Designing a nanobody against an Apibacter HAD family phosphatase

An arginine projects from a helix of the target, a HAD family phosphatase from Apibacter, and meets phenylalanines from both CDR1 and CDR3 of the starting nanobody. Around it, the site mixes leucine and isoleucine with charged side chains.

Target sequence: MENIKAFLLDMDGVVTNTESQYEAFWDRLKDKYGLKMDDFKHRVKGKRLKDIVSEFFSFLPIEKQKNVANDIRTYELEEMVYTPINGVLEFVKSLKKSKYKTALVTGSLRIRAQKAMKDIGLTDYFDILITADDVTKGKPDPECFRMGAEKLGVLPSECIVFEDAFNGIESAKLAGVEKIVGIMTNYSKEELTKVATIAIPDFDGLTIEDVLLKIK

Starting binder: QVQLQESGGGLVQAGGSLRLSCAASGTIPSIFFMGWYRQAPGKERELVAGIFSSGNTDYADSVKGRFTISRDNAKNTVYLQMNSLKPEDTAVYYCAVFMEDPEEEFEFKLYWGQGTQVTVSS

Residues are numbered sequentially along each chain, not by an antibody scheme. All structures and binding effects here are computed, and none has been tested experimentally. Each variant is made from the best binder so far, called the baseline, and compared with it.

In the variant with Phe52 to Gly and Leu110 to Gly, the binder's predicted hold on the target is far weaker. In the baseline, Phe52 in CDR2 rests on the target's Leu77, Glu78 and Ile111, and Leu110 in CDR3 on its Leu109 and Asp133. The variant cannot be placed reliably, plausibly because glycine removes this packing and loosens the backbone.

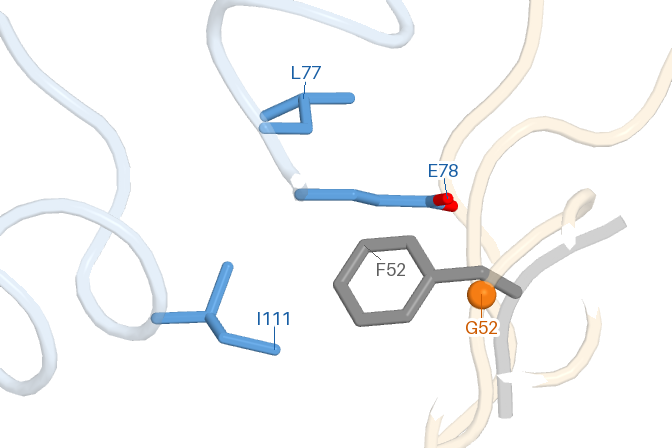
Phe52 to Gly, with the old side chain gray, the new residue orange, and target Leu77, Glu78 and Ile111 blue. The close-ups each come from a single predicted structure, whose polar contacts are dashed; the description keeps to bonds found in a majority of the models.

From what the model says, Ser54 to Tyr with Phe98 to Tyr likely diminishes binding. Ser54 in CDR2 ordinarily hydrogen-bonds to target Glu78, while Phe98 in CDR3 lies against target Leu77 and Leu109. Both swaps add bulk, but without a dependable pose the cause stays open.

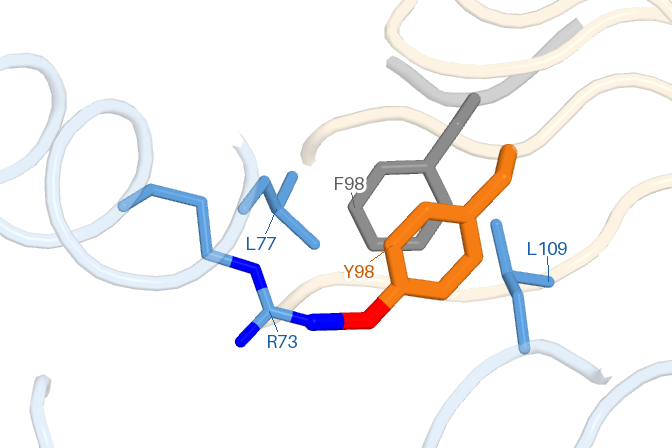
Phe98 to Tyr beside target Arg73, Leu77 and Leu109.

The variant with Asn56 to His and Glu107 to Gly is predicted to bind less avidly than the baseline. Asn56 in CDR2 hydrogen-bonds to target Glu78, and Glu107 in CDR3 leans on target Lys50. Disturbing either could matter, though the variant's binding position is uncertain.

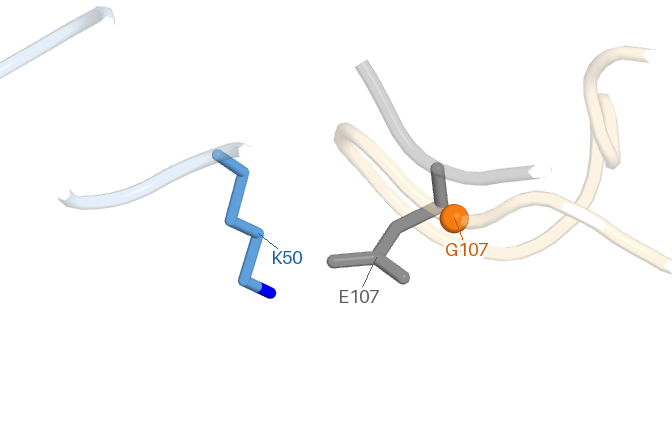
Glu107 to Gly near target Lys50, with the variant laid onto the earlier design's pose.

With Glu104 to Val and Phe106 to Leu, both in CDR3, the modeled hold is weaker. Valine cannot keep Glu104's salt bridge to target Lys50 and finds no stable partner. Phe106 spans target Lys50, Val53, Gln65 and Lys66, whereas leucine meets Leu49 instead. The binder's Phe32 also leaves target Thr74.

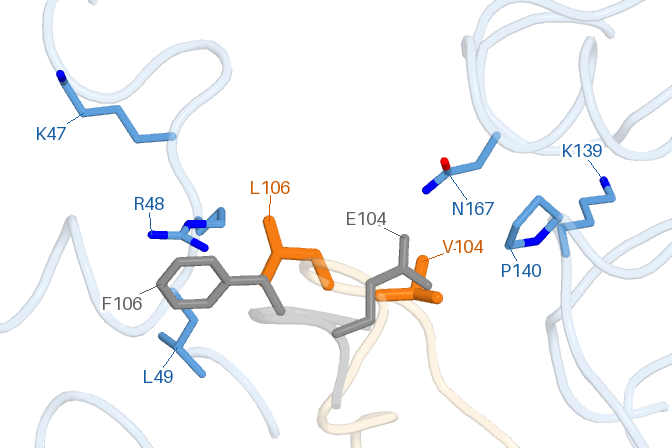
Phe106 to Leu and Glu104 to Val, with the old binder laid onto the new pose and target residues including Lys47, Arg48 and Leu49.

The model suggests that Phe52 to Tyr with Asp58 to Val greatly diminishes binding. Both original CDR2 residues touch target Ile111, and the variant has no trustworthy pose. Burying tyrosine's hydroxyl may be costly, but so may losing the aspartate.

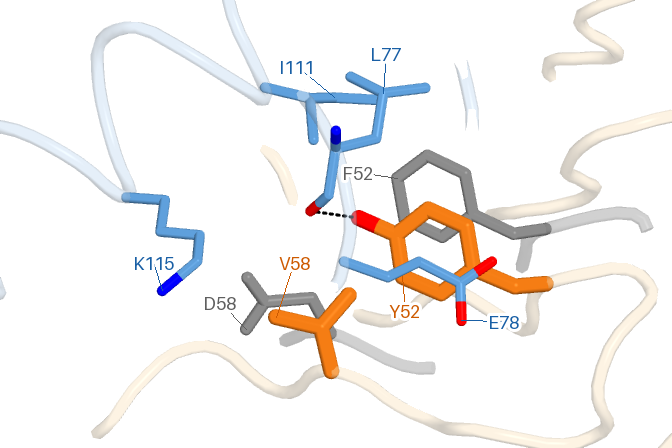
Phe52 to Tyr and Asp58 to Val beside target Leu77, Glu78, Ile111 and Lys115.

The variant with Phe32 to Leu and Met99 to Ala is predicted to bind more avidly, and it becomes the baseline. In CDR1, Leu32 keeps the ring's contacts with target Arg73 and Leu77 but gives up Thr74. Position 99 in CDR3 has no lasting target contact before or after. A smaller side chain may fit this helix better, although the contacts alone do not explain the gain.

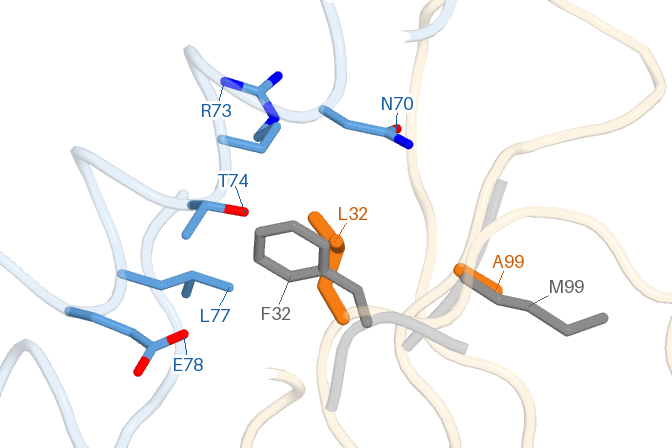
Phe32 to Leu and Met99 to Ala, with target residues including Arg73, Thr74 and Leu77.

With Ser30 to Asp, Ser54 to Tyr and Glu100 to Phe, the predicted hold is weaker. Asp30 in CDR1 preserves serine's hydrogen bond to target Asn70. Tyr54 lies on target Thr74 and Glu78, now bonding to the latter through its backbone, and binder Ser53 bonds there too. Phe100 in CDR3 settles on target Lys66, which glutamate only grazes. These added contacts leave the loss unexplained.

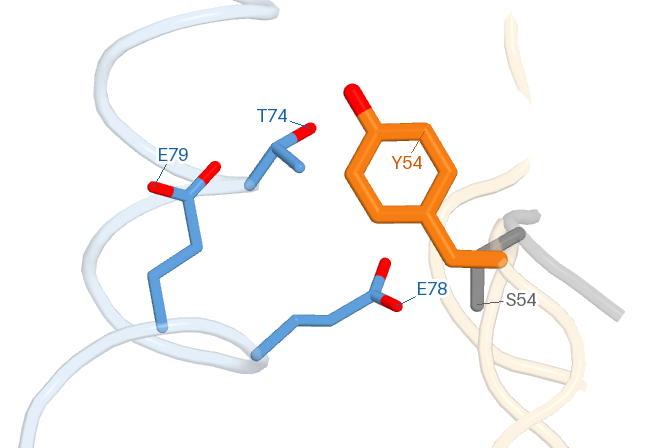
Ser54 to Tyr beside target Thr74, Glu78 and Glu79.

According to the model, Phe33 to Leu with Glu105 to Leu likely enhances binding, and both swaps are kept. Leu33 in CDR1 only brushes target Leu109 and Ile111, where phenylalanine packs. Leu105 in CDR3 sits against target Ile62, which glutamate hardly reaches. That hydrophobic pairing may explain the gain, which comes despite binder Lys64 approaching the like-charged target Lys118.

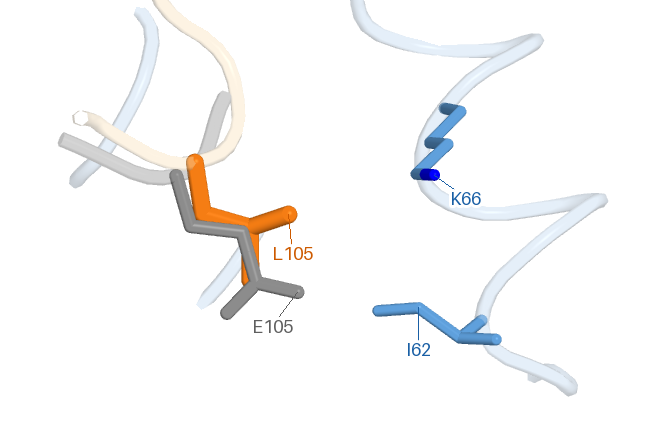
Glu105 to Leu beside target Ile62 and Lys66.

The variant with Phe98 to Tyr and Pro102 to Ser is expected to bind more avidly than the baseline and replaces it. Tyr98 retains the ring's packing on target Arg73, Leu77 and Leu109 and adds a hydrogen bond to Arg73. Position 102 in CDR3 has no steady partner either way. The new bond is a plausible cause, which would point to Tyr54 or the different background as the trouble in the earlier Tyr98 variant.

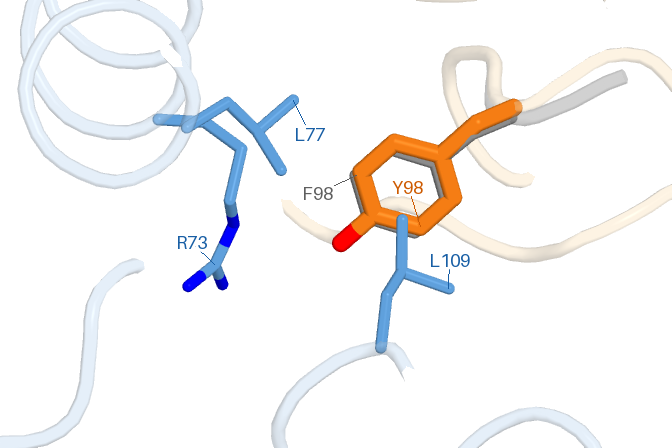
Phe98 to Tyr with target Arg73, Leu77 and Leu109.

In the variant with Phe52 to Trp and Leu110 to Tyr, the computed hold is weaker. Both larger residues keep the old partners, with Trp52 also reaching target Leu109 and Tyr110 hydrogen-bonding to target Asp133. However, binder Leu32 comes off target Leu77, so the added bulk may disturb neighboring packing.

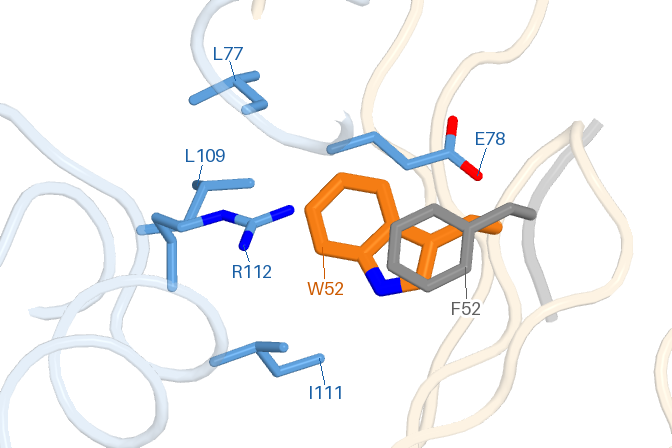
Phe52 to Trp among target Leu77, Glu78, Leu109, Ile111 and Arg112.

From what the model says, Leu32 to Trp with Leu110 to Val likely diminishes binding sharply. Trp32 adds target Asn70 to leucine's partners, while binder Phe108 loses it. The shorter Val110 still touches target Asp133 but misses Leu109. Crowding at one position and a gap at the other could both contribute.

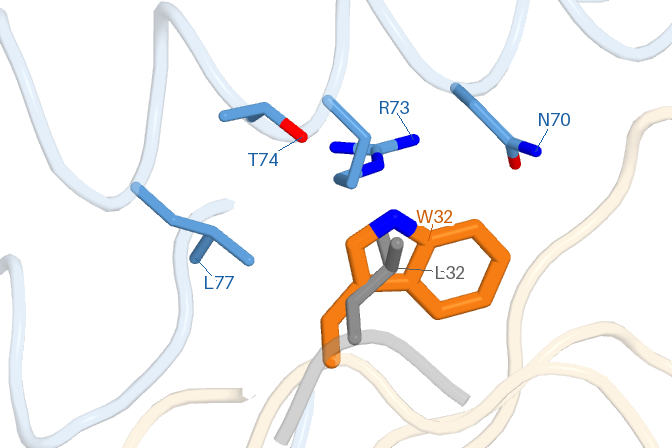
Leu32 to Trp beside target Asn70, Arg73, Thr74 and Leu77.

The variant with Leu32 to Phe and Phe106 to Leu is predicted to bind far less avidly than the baseline. Phe32, like tryptophan, reaches target Asn70, and binder Phe108 withdraws from target Ala69 and Asn70. Leu106 gives up target Ile62, Gln65 and Lys66, suggesting it is too small for this patch. Binder Ser53 also replaces Asn56 in bonding to target Glu78.

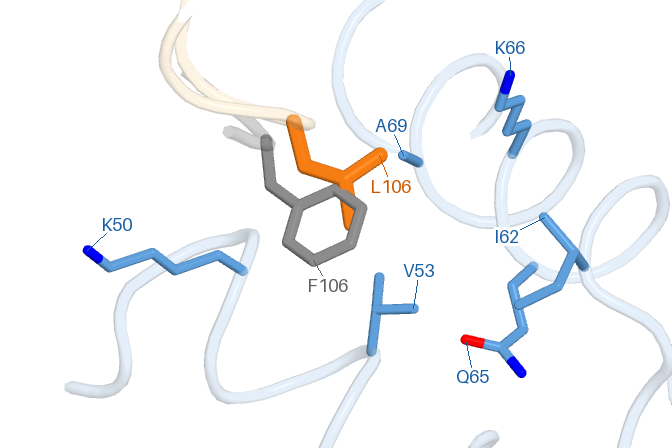
Phe106 to Leu among target Lys50, Val53, Ile62, Gln65, Lys66 and Ala69.

With Pro29 to Ser, Asn56 to Arg and Glu107 to Asp, the predicted hold is stronger, and all three swaps carry forward. Ser29 in CDR1 newly grazes target Lys66, while Arg56 trades a hydrogen bond to target Glu78 for faint contact. Asp107 stays against target Lys50 and takes over the salt bridge from binder Glu104, perhaps because the shorter acid places its charge better. Binder Leu33 and Leu105 also gain packing on target Ile111 and Lys66, respectively.

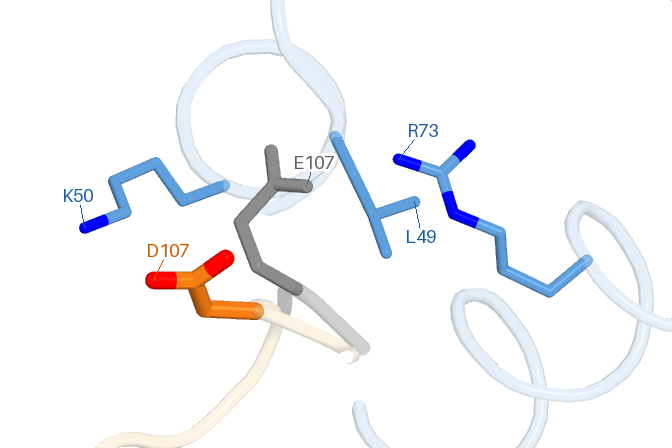
Glu107 to Asp beside target Leu49, Lys50 and Arg73.

The model indicates that combining Ser30 to Met, Tyr98 to Trp and Phe106 to Tyr greatly diminishes binding. Met30 touches target Asn70 without serine's hydrogen bond, and Trp98 loses target Arg73 and Leu77. Tyr106 spreads onto target Leu49 and Ala69 but lacks phenylalanine's backbone hydrogen bond to Lys50. Binder Asp107 loses its salt bridge too, so missing polar pairings may drive the drop.

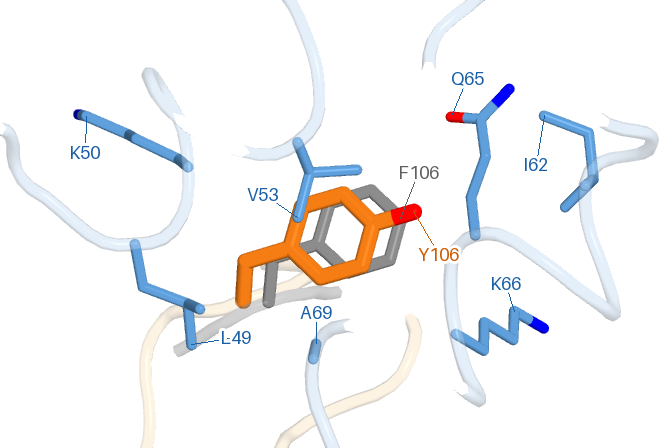
Phe106 to Tyr with target residues including Leu49, Lys50, Val53 and Ala69.

The variant with Arg56 to Lys and Leu110 to Gly is expected to bind far less avidly than the baseline. Lys56, like arginine, is positive and only skims target Glu78. Gly110 abandons target Leu109 and Asp133, making it the likelier cause. Salt bridges also vanish between binder Glu44 and target Lys151, and between binder Asp107 and target Lys50.

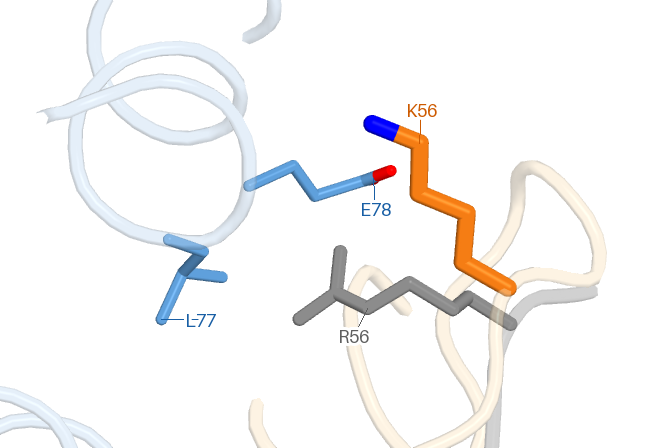
Arg56 to Lys near target Leu77 and Glu78.

With Ser30 to Tyr and Phe52 to Ile, the modeled hold is far weaker. Tyr30 replaces the hydrogen bond to target Asn70 with packing. Ile52 keeps target Glu78 but misses Leu77 and Ile111, suggesting that a branched chain cannot cover what the flat ring does. Binder Asp107 again parts from target Lys50, and new contacts elsewhere apparently do not compensate.

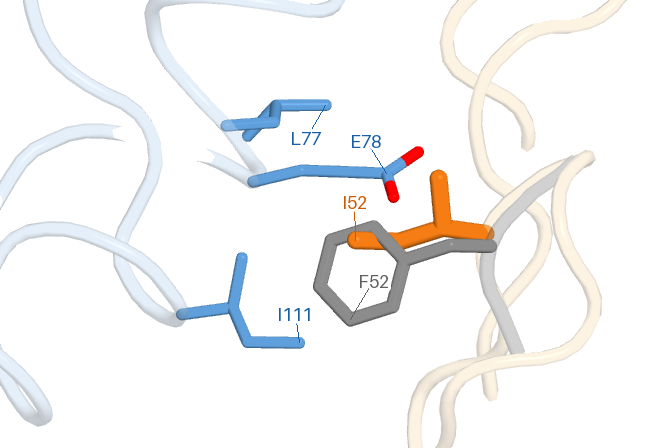
Phe52 to Ile beside target Leu77, Glu78 and Ile111.

According to the model, Asp107 to Trp with Phe108 to His likely diminishes binding. Trp107 forfeits the salt bridge to target Lys50 and finds no stable substitute. Next along CDR3, His108 hydrogen-bonds to target Asn70 and still meets Arg73, but loses phenylalanine's contacts with Leu49 and Ala69. The new bond seems poor compensation for lost charge pairing and hydrophobic cover.

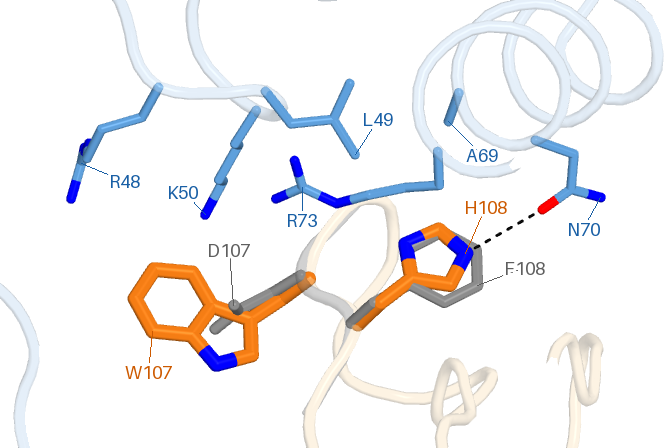
Phe108 to His and Asp107 to Trp with target residues including Leu49, Lys50, Asn70 and Arg73.

The best design overall carries Pro29 to Ser, Phe32 to Leu, Phe33 to Leu, Asn56 to Arg, Phe98 to Tyr, Met99 to Ala, Pro102 to Ser, Glu105 to Leu and Glu107 to Asp. It is predicted to bind far better than the start, with a confidently modeled interface.

Final binder: QVQLQESGGGLVQAGGSLRLSCAASGTISSILLMGWYRQAPGKERELVAGIFSSGRTDYADSVKGRFTISRDNAKNTVYLQMNSLKPEDTAVYYCAVYAEDSEELFDFKLYWGQGTQVTVSS

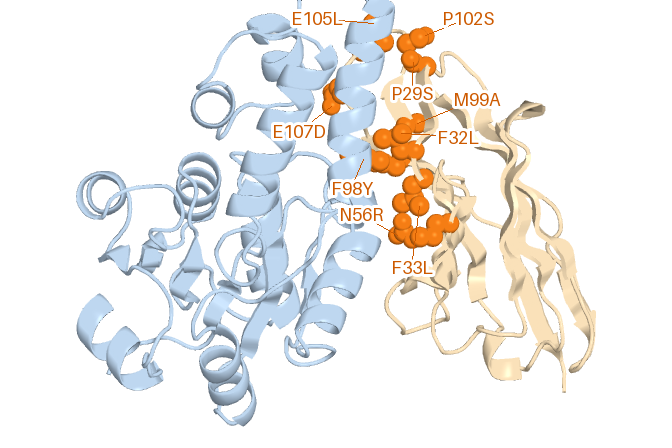
The whole final complex, with the target pale blue, the binder pale orange and side chains that differ from the start as orange spheres.

The predictions favor closely sized hydrophobic side chains, although swaps always come in groups here, so each preference is an inference. The main packing comes from binder Phe52 over target Leu77 and Ile111, binder Leu110 on target Leu109, and binder Phe106 and Phe108 along the helices bearing target Lys50 and Lys66. Leucine is favored over aromatic rings at binder position 32, and over glutamate at 105, facing target Ile62.

Among polar contacts, the predictions favor binder Tyr98 bonding to target Arg73, binder Asp107 pairing with target Lys50, and small serines at binder positions 30 and 54 bonding to target Asn70 and Glu78. They argue against shrinking or enlarging the binder's Leu110, replacing its phenylalanines at 52, 106 and 108, leaving target Lys50 without an acidic partner, or adding bulk merely to touch more of the target.